Student: The target is the two-component system response regulator FixJ from Novosphingobium: MGEINVAQRTVHIVDSDALHRRDLAQLIRQQGLDCHPFAASADLADALGYLPAGCVLLAWRTPEPPAQATPIAGEEEGPGPMVRAVLSQRPEMAVIVMAVSPTIPQVVQALRAGAVDFLEMPVQADALRPVLEHGFSILPARVAQQQRVGQATALTTQLTPREQEVLRGVVAGLTNRAIAERLRIGVRTVEMHRGNIMQKLQMDNLAALIRFAVFTGVLDQGLDAA

The starting design is a 79-residue minibinder: GAEEMLRQLLQLQRDFKDKRDYLLEQLAKRLEKAQRDLERTGDEGRAYRDRQAAVPIYRDNYDALPADHQRKMQEVMNQ

Co-folded model of the target and the binder:
Amino acid sequence: MGEINVAQRTVHIVDSDALHRRDLAQLIRQQGLDCHPFAASADLADALGYLPAGCVLLAWRTPEPPAQATPIAGEEEGPGPMVRAVLSQRPEMAVIVMAVSPTIPQVVQALRAGAVDFLEMPVQADALRPVLEHGFSILPARVAQQQRVGQATALTTQLTPREQEVLRGVVAGLTNRAIAERLRIGVRTVEMHRGNIMQKLQMDNLAALIRFAVFTGVLDQGLDAA
Amino acid sequence: GAEEMLRQLLQLQRDFKDKRDYLLEQLAKRLEKAQRDLERTGDEGRAYRDRQAAVPIYRDNYDALPADHQRKMQEVMNQ
């Protein structure tokens, strides 16, 4: 049921404001587009496995007082986590953030997290159309890449969690000693895990493993750390 | 060998991230300028147009990065 029809132009909306969500969905449907509105990010998350690939409009609204939102190390108040939550499950989606009077750091945070565009609310039809056209234009390539990643990633499910940690260290360029220190295991144990990784992935040498890491996206996992 | 290939690929990874960060910095500067101009002139229509134009500039430049990055990555892997 996760099959994706990129010829079908679909927009998913997350907006806690029922009136704005309704009005925006109506505007989108009047353009002949399929539209799936959601009141909360959790509702979208529950449905993500079944939704067709498309554009995702995320309304970010100022959250509750900061005393209730304990900062996680390295995270700032803003729409970044909301964007990452979608892209962690569906990296091919074209995520667009909407906000009222956003600060400059909030705009930058959204785009750094992987949003492809940003809109000020209230959303006007003449601003929305080019943003959606851009989002749809990039989807086919993203869907194709995600399909390649998914097929290749099936091989990594053969790896134990510890082997996956070792693989990430190898592709980060760490020596066996540095990996051993990071994981708090012996260097000989790292060597054993590397041998098991090579055998399970059917890799003859390190160059092949590195090429596999590039193809599957394992090498790129650090590019979007935010 | 394989270690040099990995070193080159990791450098390309850092270069890609640096280019993205630079484009975001330029976006922030464009948005800051629009805000300063609004404070100076009160011209809300101009400020809206300037902000509306800033994100597409970032977007178009960012969209060009992956093809170049992928080409360089393949060149390293094929050497």

Where do they meet?

Tutor: At a mostly helical site. Binder helix 1 covers two largely hydrophobic target patches, one around Leu206, Ala207, Ile210 and Leu219, the other around Ile104, Val108 and Leu111. Helix 2 reaches the target's acidic strand residues Asp117 and Glu120, along with His134, Arg211 and Val214. All structures and binding changes here are computed, not measured.

Student: Is p.Glu39Arg/p.Tyr62Phe an improvement over the starting design?

Tutor: Yes, a large predicted improvement, and it becomes the running best. Neither position 39 in helix 1 nor 62 in helix 2 touches the target consistently, before or after, so contacts don't explain the gain. Reversing a charge and removing a hydroxyl might alter overall electrostatics or the binder's own packing.

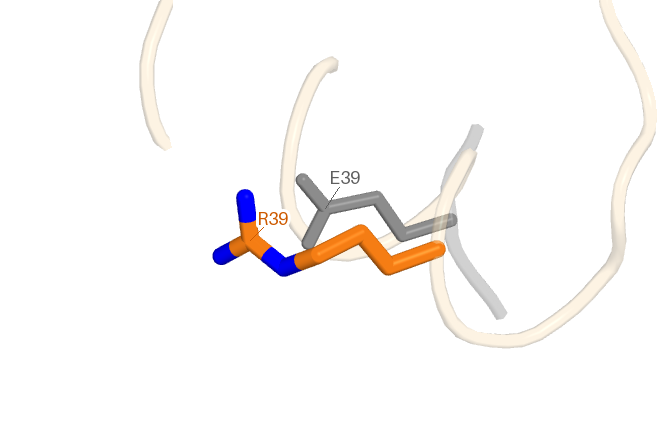
Close-up of p.Glu39Arg, with the old side chain gray and the new one orange; target residues, blue elsewhere, are too distant to appear. These views use one predicted model apiece and draw its polar contacts as dashes; the text follows the consensus of the predictions, so the two can differ.

Student: How would you categorise p.Gln13Met/p.Asp21Asn?

Tutor: As strongly affinity-reducing in the prediction. On helix 1, Gln13 hydrogen-bonds to target Asp220 and rests against Leu223, while binder Asp21 forms a salt bridge with target Arg112. Methionine lacks the amide and asparagine the charge, so either loss may matter. The mutant cannot be placed reliably on the target.

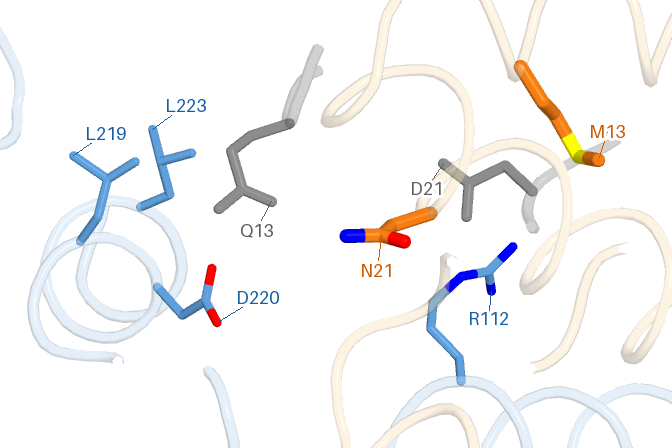
The p.Gln13Met/p.Asp21Asn mutant laid onto the earlier pose, with target Arg112, Asp220 and Leu223.

Student: Does p.Leu9Ala/p.Arg46Gln weaken binding?

Tutor: Yes, predicted binding falls sharply, and no dependable pose emerges. Leu9 in helix 1 only grazes target Ile210, Val214 and Leu219, and Arg46 in helix 2 has no lasting contact. Alanine might leave a gap beside that hydrophobic patch, though the lost charge could also contribute.

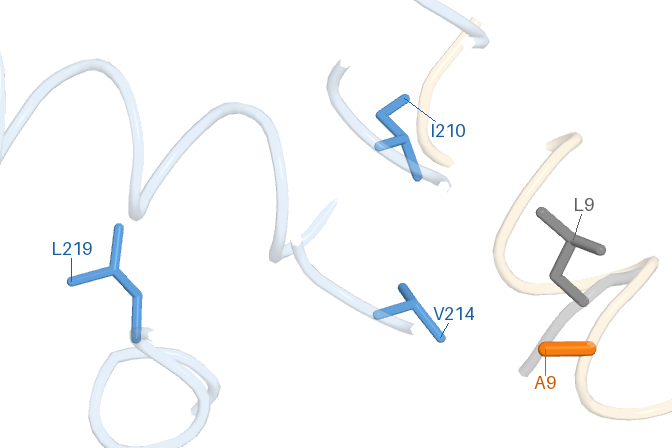
Close-up of p.Leu9Ala with target Ile210, Val214 and Leu219.

Student: Is p.Glu3Tyr/p.Arg51His favourable or unfavourable?

Tutor: Very unfavourable, as modelled. Glu3 in helix 1 lies against target Leu206, and Arg51 in helix 2 makes a salt bridge with target Glu120. The mutant's placement is uncertain, but histidine, shorter and mostly neutral, would probably struggle to keep that bridge.

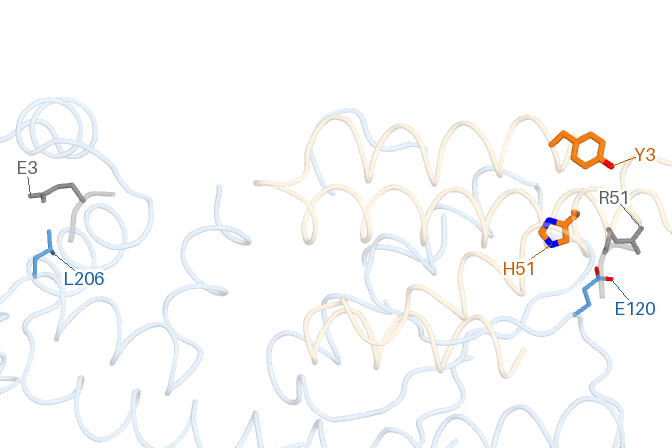
The p.Glu3Tyr/p.Arg51His mutant laid onto the earlier pose, with target Glu120 and Leu206.

Student: Does binding get worse or better with p.Gln13Ile/p.Asp21Thr?

Tutor: It is expected to get much worse, with no trustworthy pose. These substitutions remove the groups that pair with target Asp220 and Arg112. Both new residues are also beta-branched, which may destabilise helix 1.

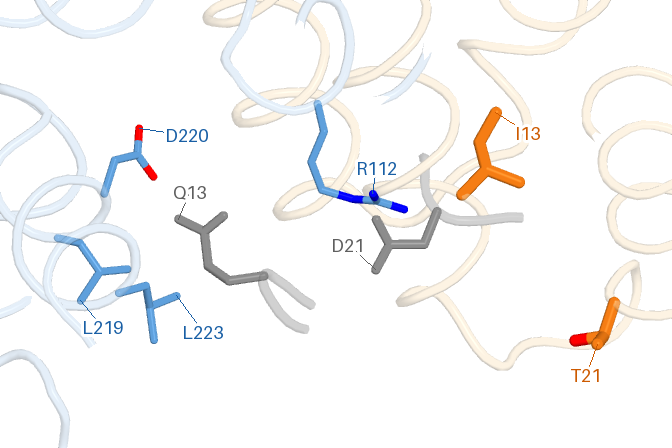
The p.Gln13Ile/p.Asp21Thr mutant laid onto the earlier pose, with target Arg112, Asp220 and Leu223.

Student: Does p.Gln13Lys/p.Met77Leu help or hurt?

Tutor: It hurts predicted binding badly, leaving the pose unresolved. Met77, near the end of helix 2, nestles against target Arg211 and Val214 and has a backbone hydrogen bond to Arg211. Branched leucine may fit less well there. Lysine at 13 could in principle pair with target Asp220, but that opportunity is not enough in this mutant.

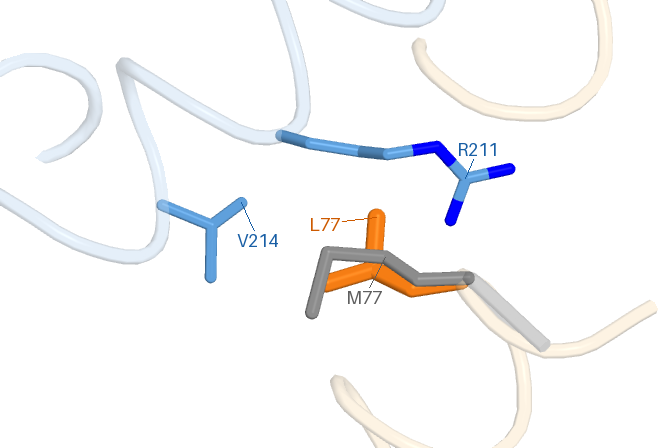
Close-up of p.Met77Leu with target Arg211 and Val214.

Student: Is p.Arg51Ala/p.Met77Gln an improvement over the running best?

Tutor: No, it's a large predicted step backward, without a reliable pose. Alanine cannot bridge to target Glu120, and glutamine would bring a polar amide beside target Val214. Either could be responsible.

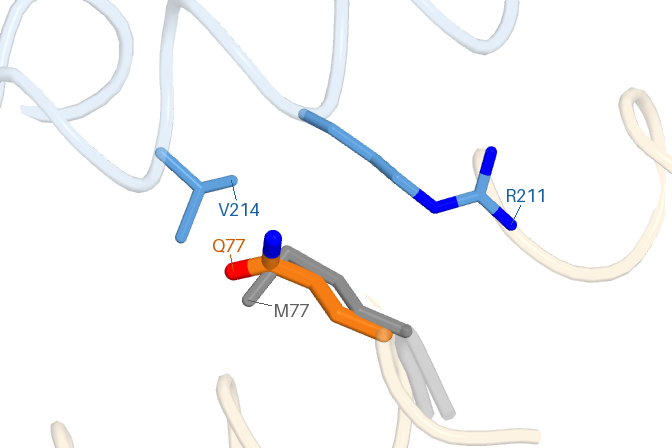
The p.Met77Gln substitution laid onto the earlier pose, with target Arg211 and Val214.

Student: Which category fits p.Asp21Thr/p.Tyr48Met?

Tutor: Markedly affinity-reducing, as computed. Threonine gives up the charge facing target Arg112, and methionine replaces a helix 2 ring that leans on target Glu120. The new contacts are too uncertain to say which matters more.

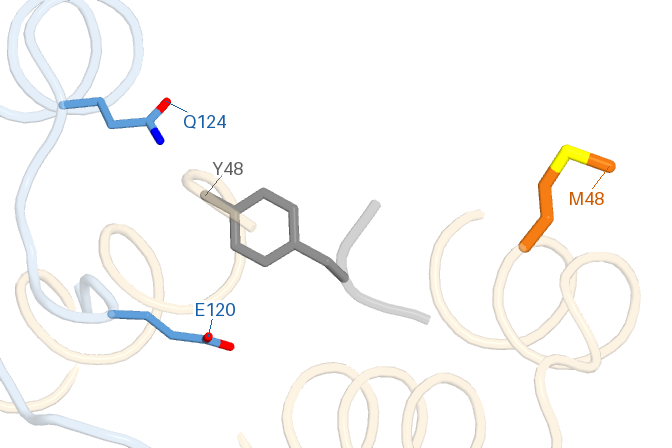
The p.Tyr48Met substitution laid onto the earlier pose, with target Glu120 and Gln124.

Student: Does p.Arg51Tyr/p.Met77Trp weaken binding?

Tutor: Yes, greatly, according to the prediction, which yields no convincing pose. Tyrosine offers target Glu120 no positive charge, and tryptophan may be too bulky beside target Arg211 and Val214. Lost charge would fit histidine, alanine and tyrosine at 51 alike, though each comes with a second substitution.

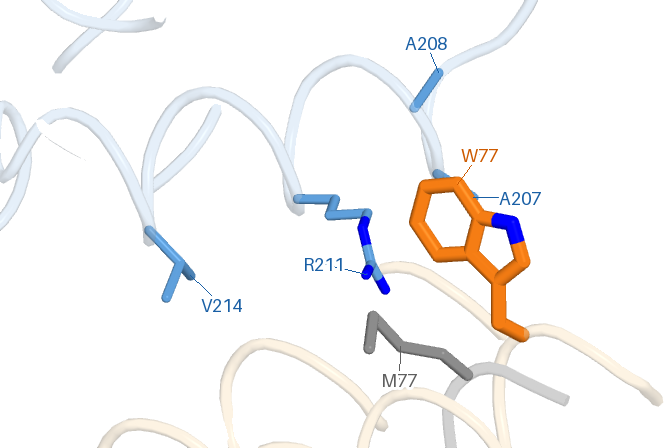
Close-up of p.Met77Trp with target Ala207, Ala208, Arg211 and Val214.

Student: Is p.Lys17Arg/p.Arg59Lys favourable or unfavourable?

Tutor: Strongly unfavourable in the model, although both charges are preserved. Lys17 in helix 1 just brushes target Leu223 and Asp224, whereas Arg59 in helix 2 forms a salt bridge with target Asp117 and lies against His134. The mutant has no clear placement. Perhaps position 59 needs arginine's flat guanidinium group, but an effect at 17 remains possible.

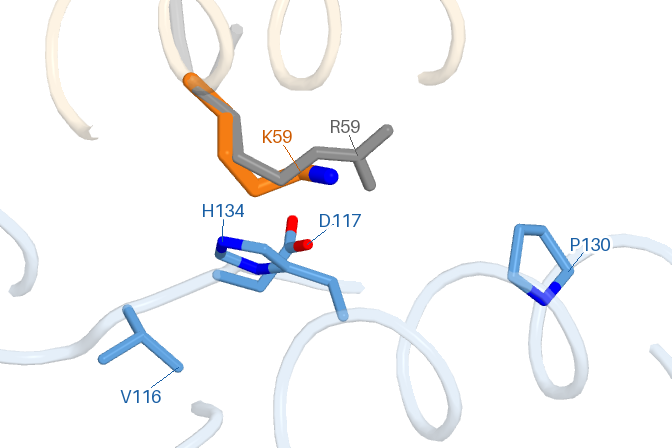
Close-up of p.Arg59Lys with target Asp117 and His134.

Student: Is binding worse or better with p.Met5Gln/p.Val55Tyr?

Tutor: Most likely neither: predicted binding is similar, so the running best stays. In helix 1, Met5 sits against target Ala207, Ile210 and Arg211, while glutamine only skims Ala207. In helix 2, Val55 touches target Asp117, whereas tyrosine meets Phe118 and hydrogen-bonds to Glu120. Binder Arg51 also gains packing on target Glu120, and binder Met77 loses target Val214. The gains and losses may cancel.

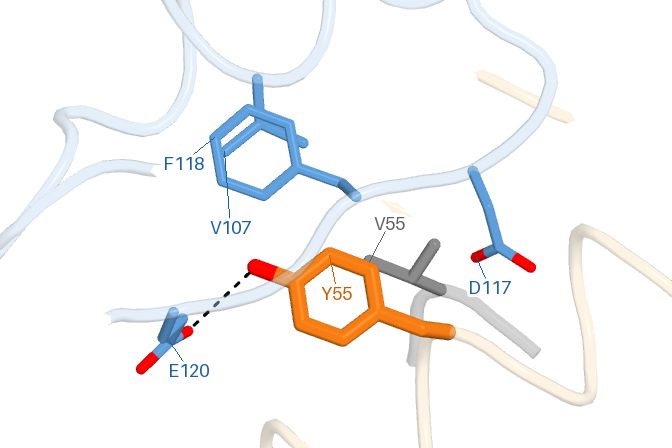
Close-up of p.Val55Tyr with target Asp117, Phe118 and Glu120.

Student: Does p.Glu25Lys/p.Pro66Tyr help or hurt?

Tutor: It helps predicted binding, and both substitutions join the running best. Neither 25 in helix 1 nor 66 in helix 2 holds a target contact before or after, and binder Asp63 loses its packing against target His134, so contacts offer no explanation. Replacing proline may steady the helix, or the charge reversal may help at a distance.

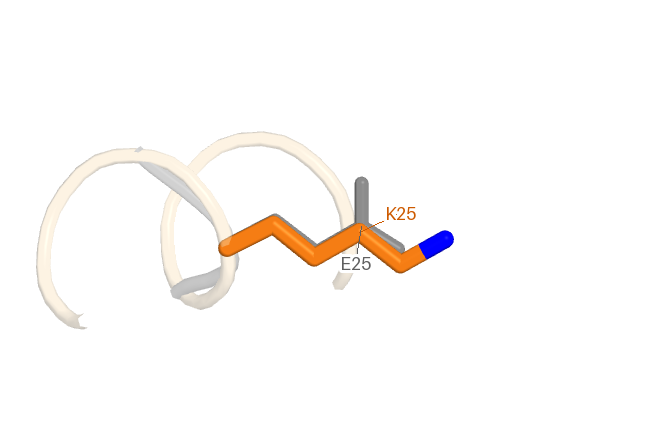
Close-up of p.Glu25Lys, with no target residue near enough to draw.

Student: Is p.Ala2Leu/p.Tyr58Lys an improvement over that running best?

Tutor: No, it's a big step backward in the model. Ala2, at the start of helix 1, fits against target Leu206 and Ala207, but leucine keeps only Leu206. Tyr58 in helix 2 covers target Leu111, while lysine finds no steady partner. Binder Met5 also loses target Ala207 and Arg211, and binder Gln13 loses target Leu219, suggesting that both hydrophobic patches loosen.

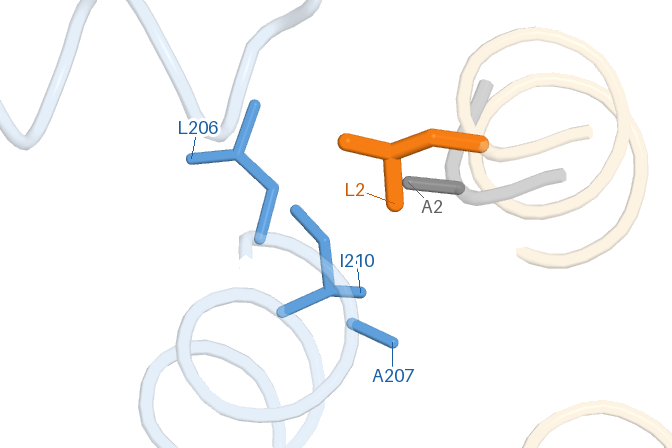
Close-up of p.Ala2Leu with target Leu206, Ala207 and Ile210.

Student: How would you categorise p.Ala2Tyr/p.Gln52Tyr?

Tutor: As heavily reducing predicted affinity. The pose shifts, and Tyr2 leaves target Leu206 and Ala207, scarcely reaching Met198. Binder Met5 loses target Ala207 and Arg211, and binder Leu6 loses target Ile210. In helix 2, Gln52 lightly touches target Leu119, Glu120 and Ala127, whereas tyrosine settles on Ala127. As with leucine, bulk at position 2 may pry helix 1 away.

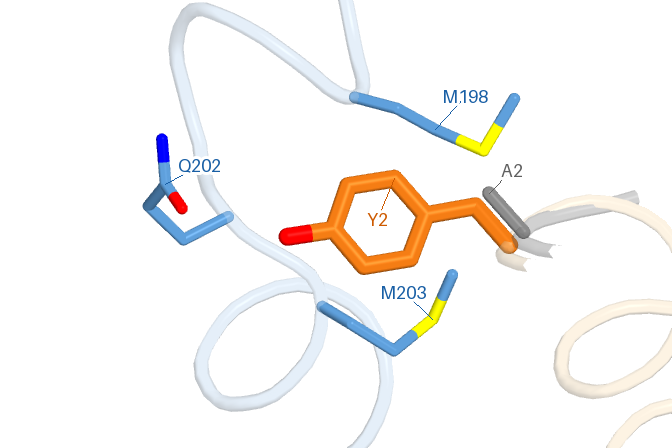
Close-up of p.Ala2Tyr, the old binder laid onto the new pose, with target Met198, Gln202 and Met203.

Student: Does p.Asp21Ala/p.Tyr48Arg weaken binding?

Tutor: No, predicted binding looks about the same, and the running best stays. Alanine loses the salt bridge to target Arg112, while arginine replaces tyrosine's packing on target Glu120 with a salt bridge and hydrogen-bonds to the backbone of target Pro122. Binder Leu24 and Gln35 lose target Leu111 and Ile104 respectively, but binder Arg20 no longer sits near the like-charged Arg112. So Asp21 is dispensable here, possibly through compensation.

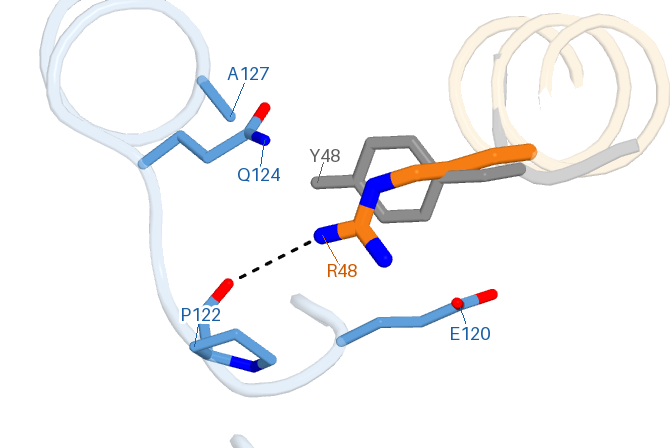
Close-up of p.Tyr48Arg with target Glu120 and Pro122.

Student: Which design is best overall?

Tutor: The one carrying p.Glu25Lys/p.Glu39Arg/p.Tyr62Phe/p.Pro66Tyr, predicted to bind far better than the start, with a confidently modelled interface: GAEEMLRQLLQLQRDFKDKRDYLLKQLAKRLEKAQRDLRRTGDEGRAYRDRQAAVPIYRDNFDALYADHQRKMQEVMNQ

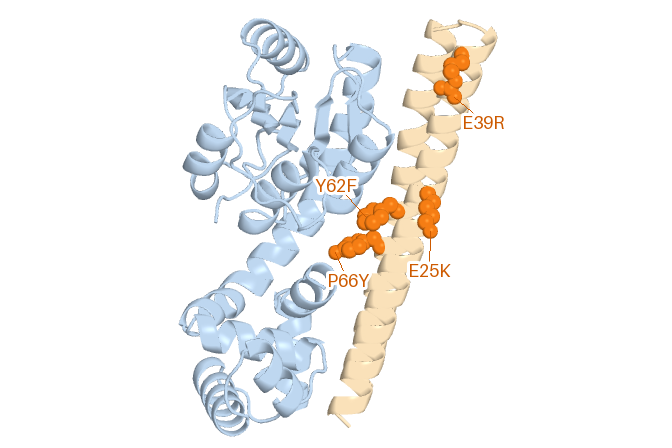
The final complex, with the target pale blue, the binder pale orange and side chains that differ from the start as orange spheres.

Student: What does this target want from a binder?

Tutor: The predictions favour a small residue at binder position 2, with hydrophobic Met5, Leu6, Leu10, Met73 and Met77 on the patch around target Ile210 and Val214. Binder Leu24, Leu31 and aromatic Tyr58 cover the patch from target Ile104 to Leu111. They also favour glutamine at 13 for target Asp220, and arginines at 51 and 59 for target Glu120 and Asp117.

They argue against bulk at 2, shrinking Leu9, lysine at 58, and replacing Gln13, Arg51, Arg59 or Met77, although paired substitutions leave individual blame uncertain. The predicted gains come from keeping the contact residues and changing others, each time pairing a glutamate-to-basic swap in helix 1 with a substitution in helix 2.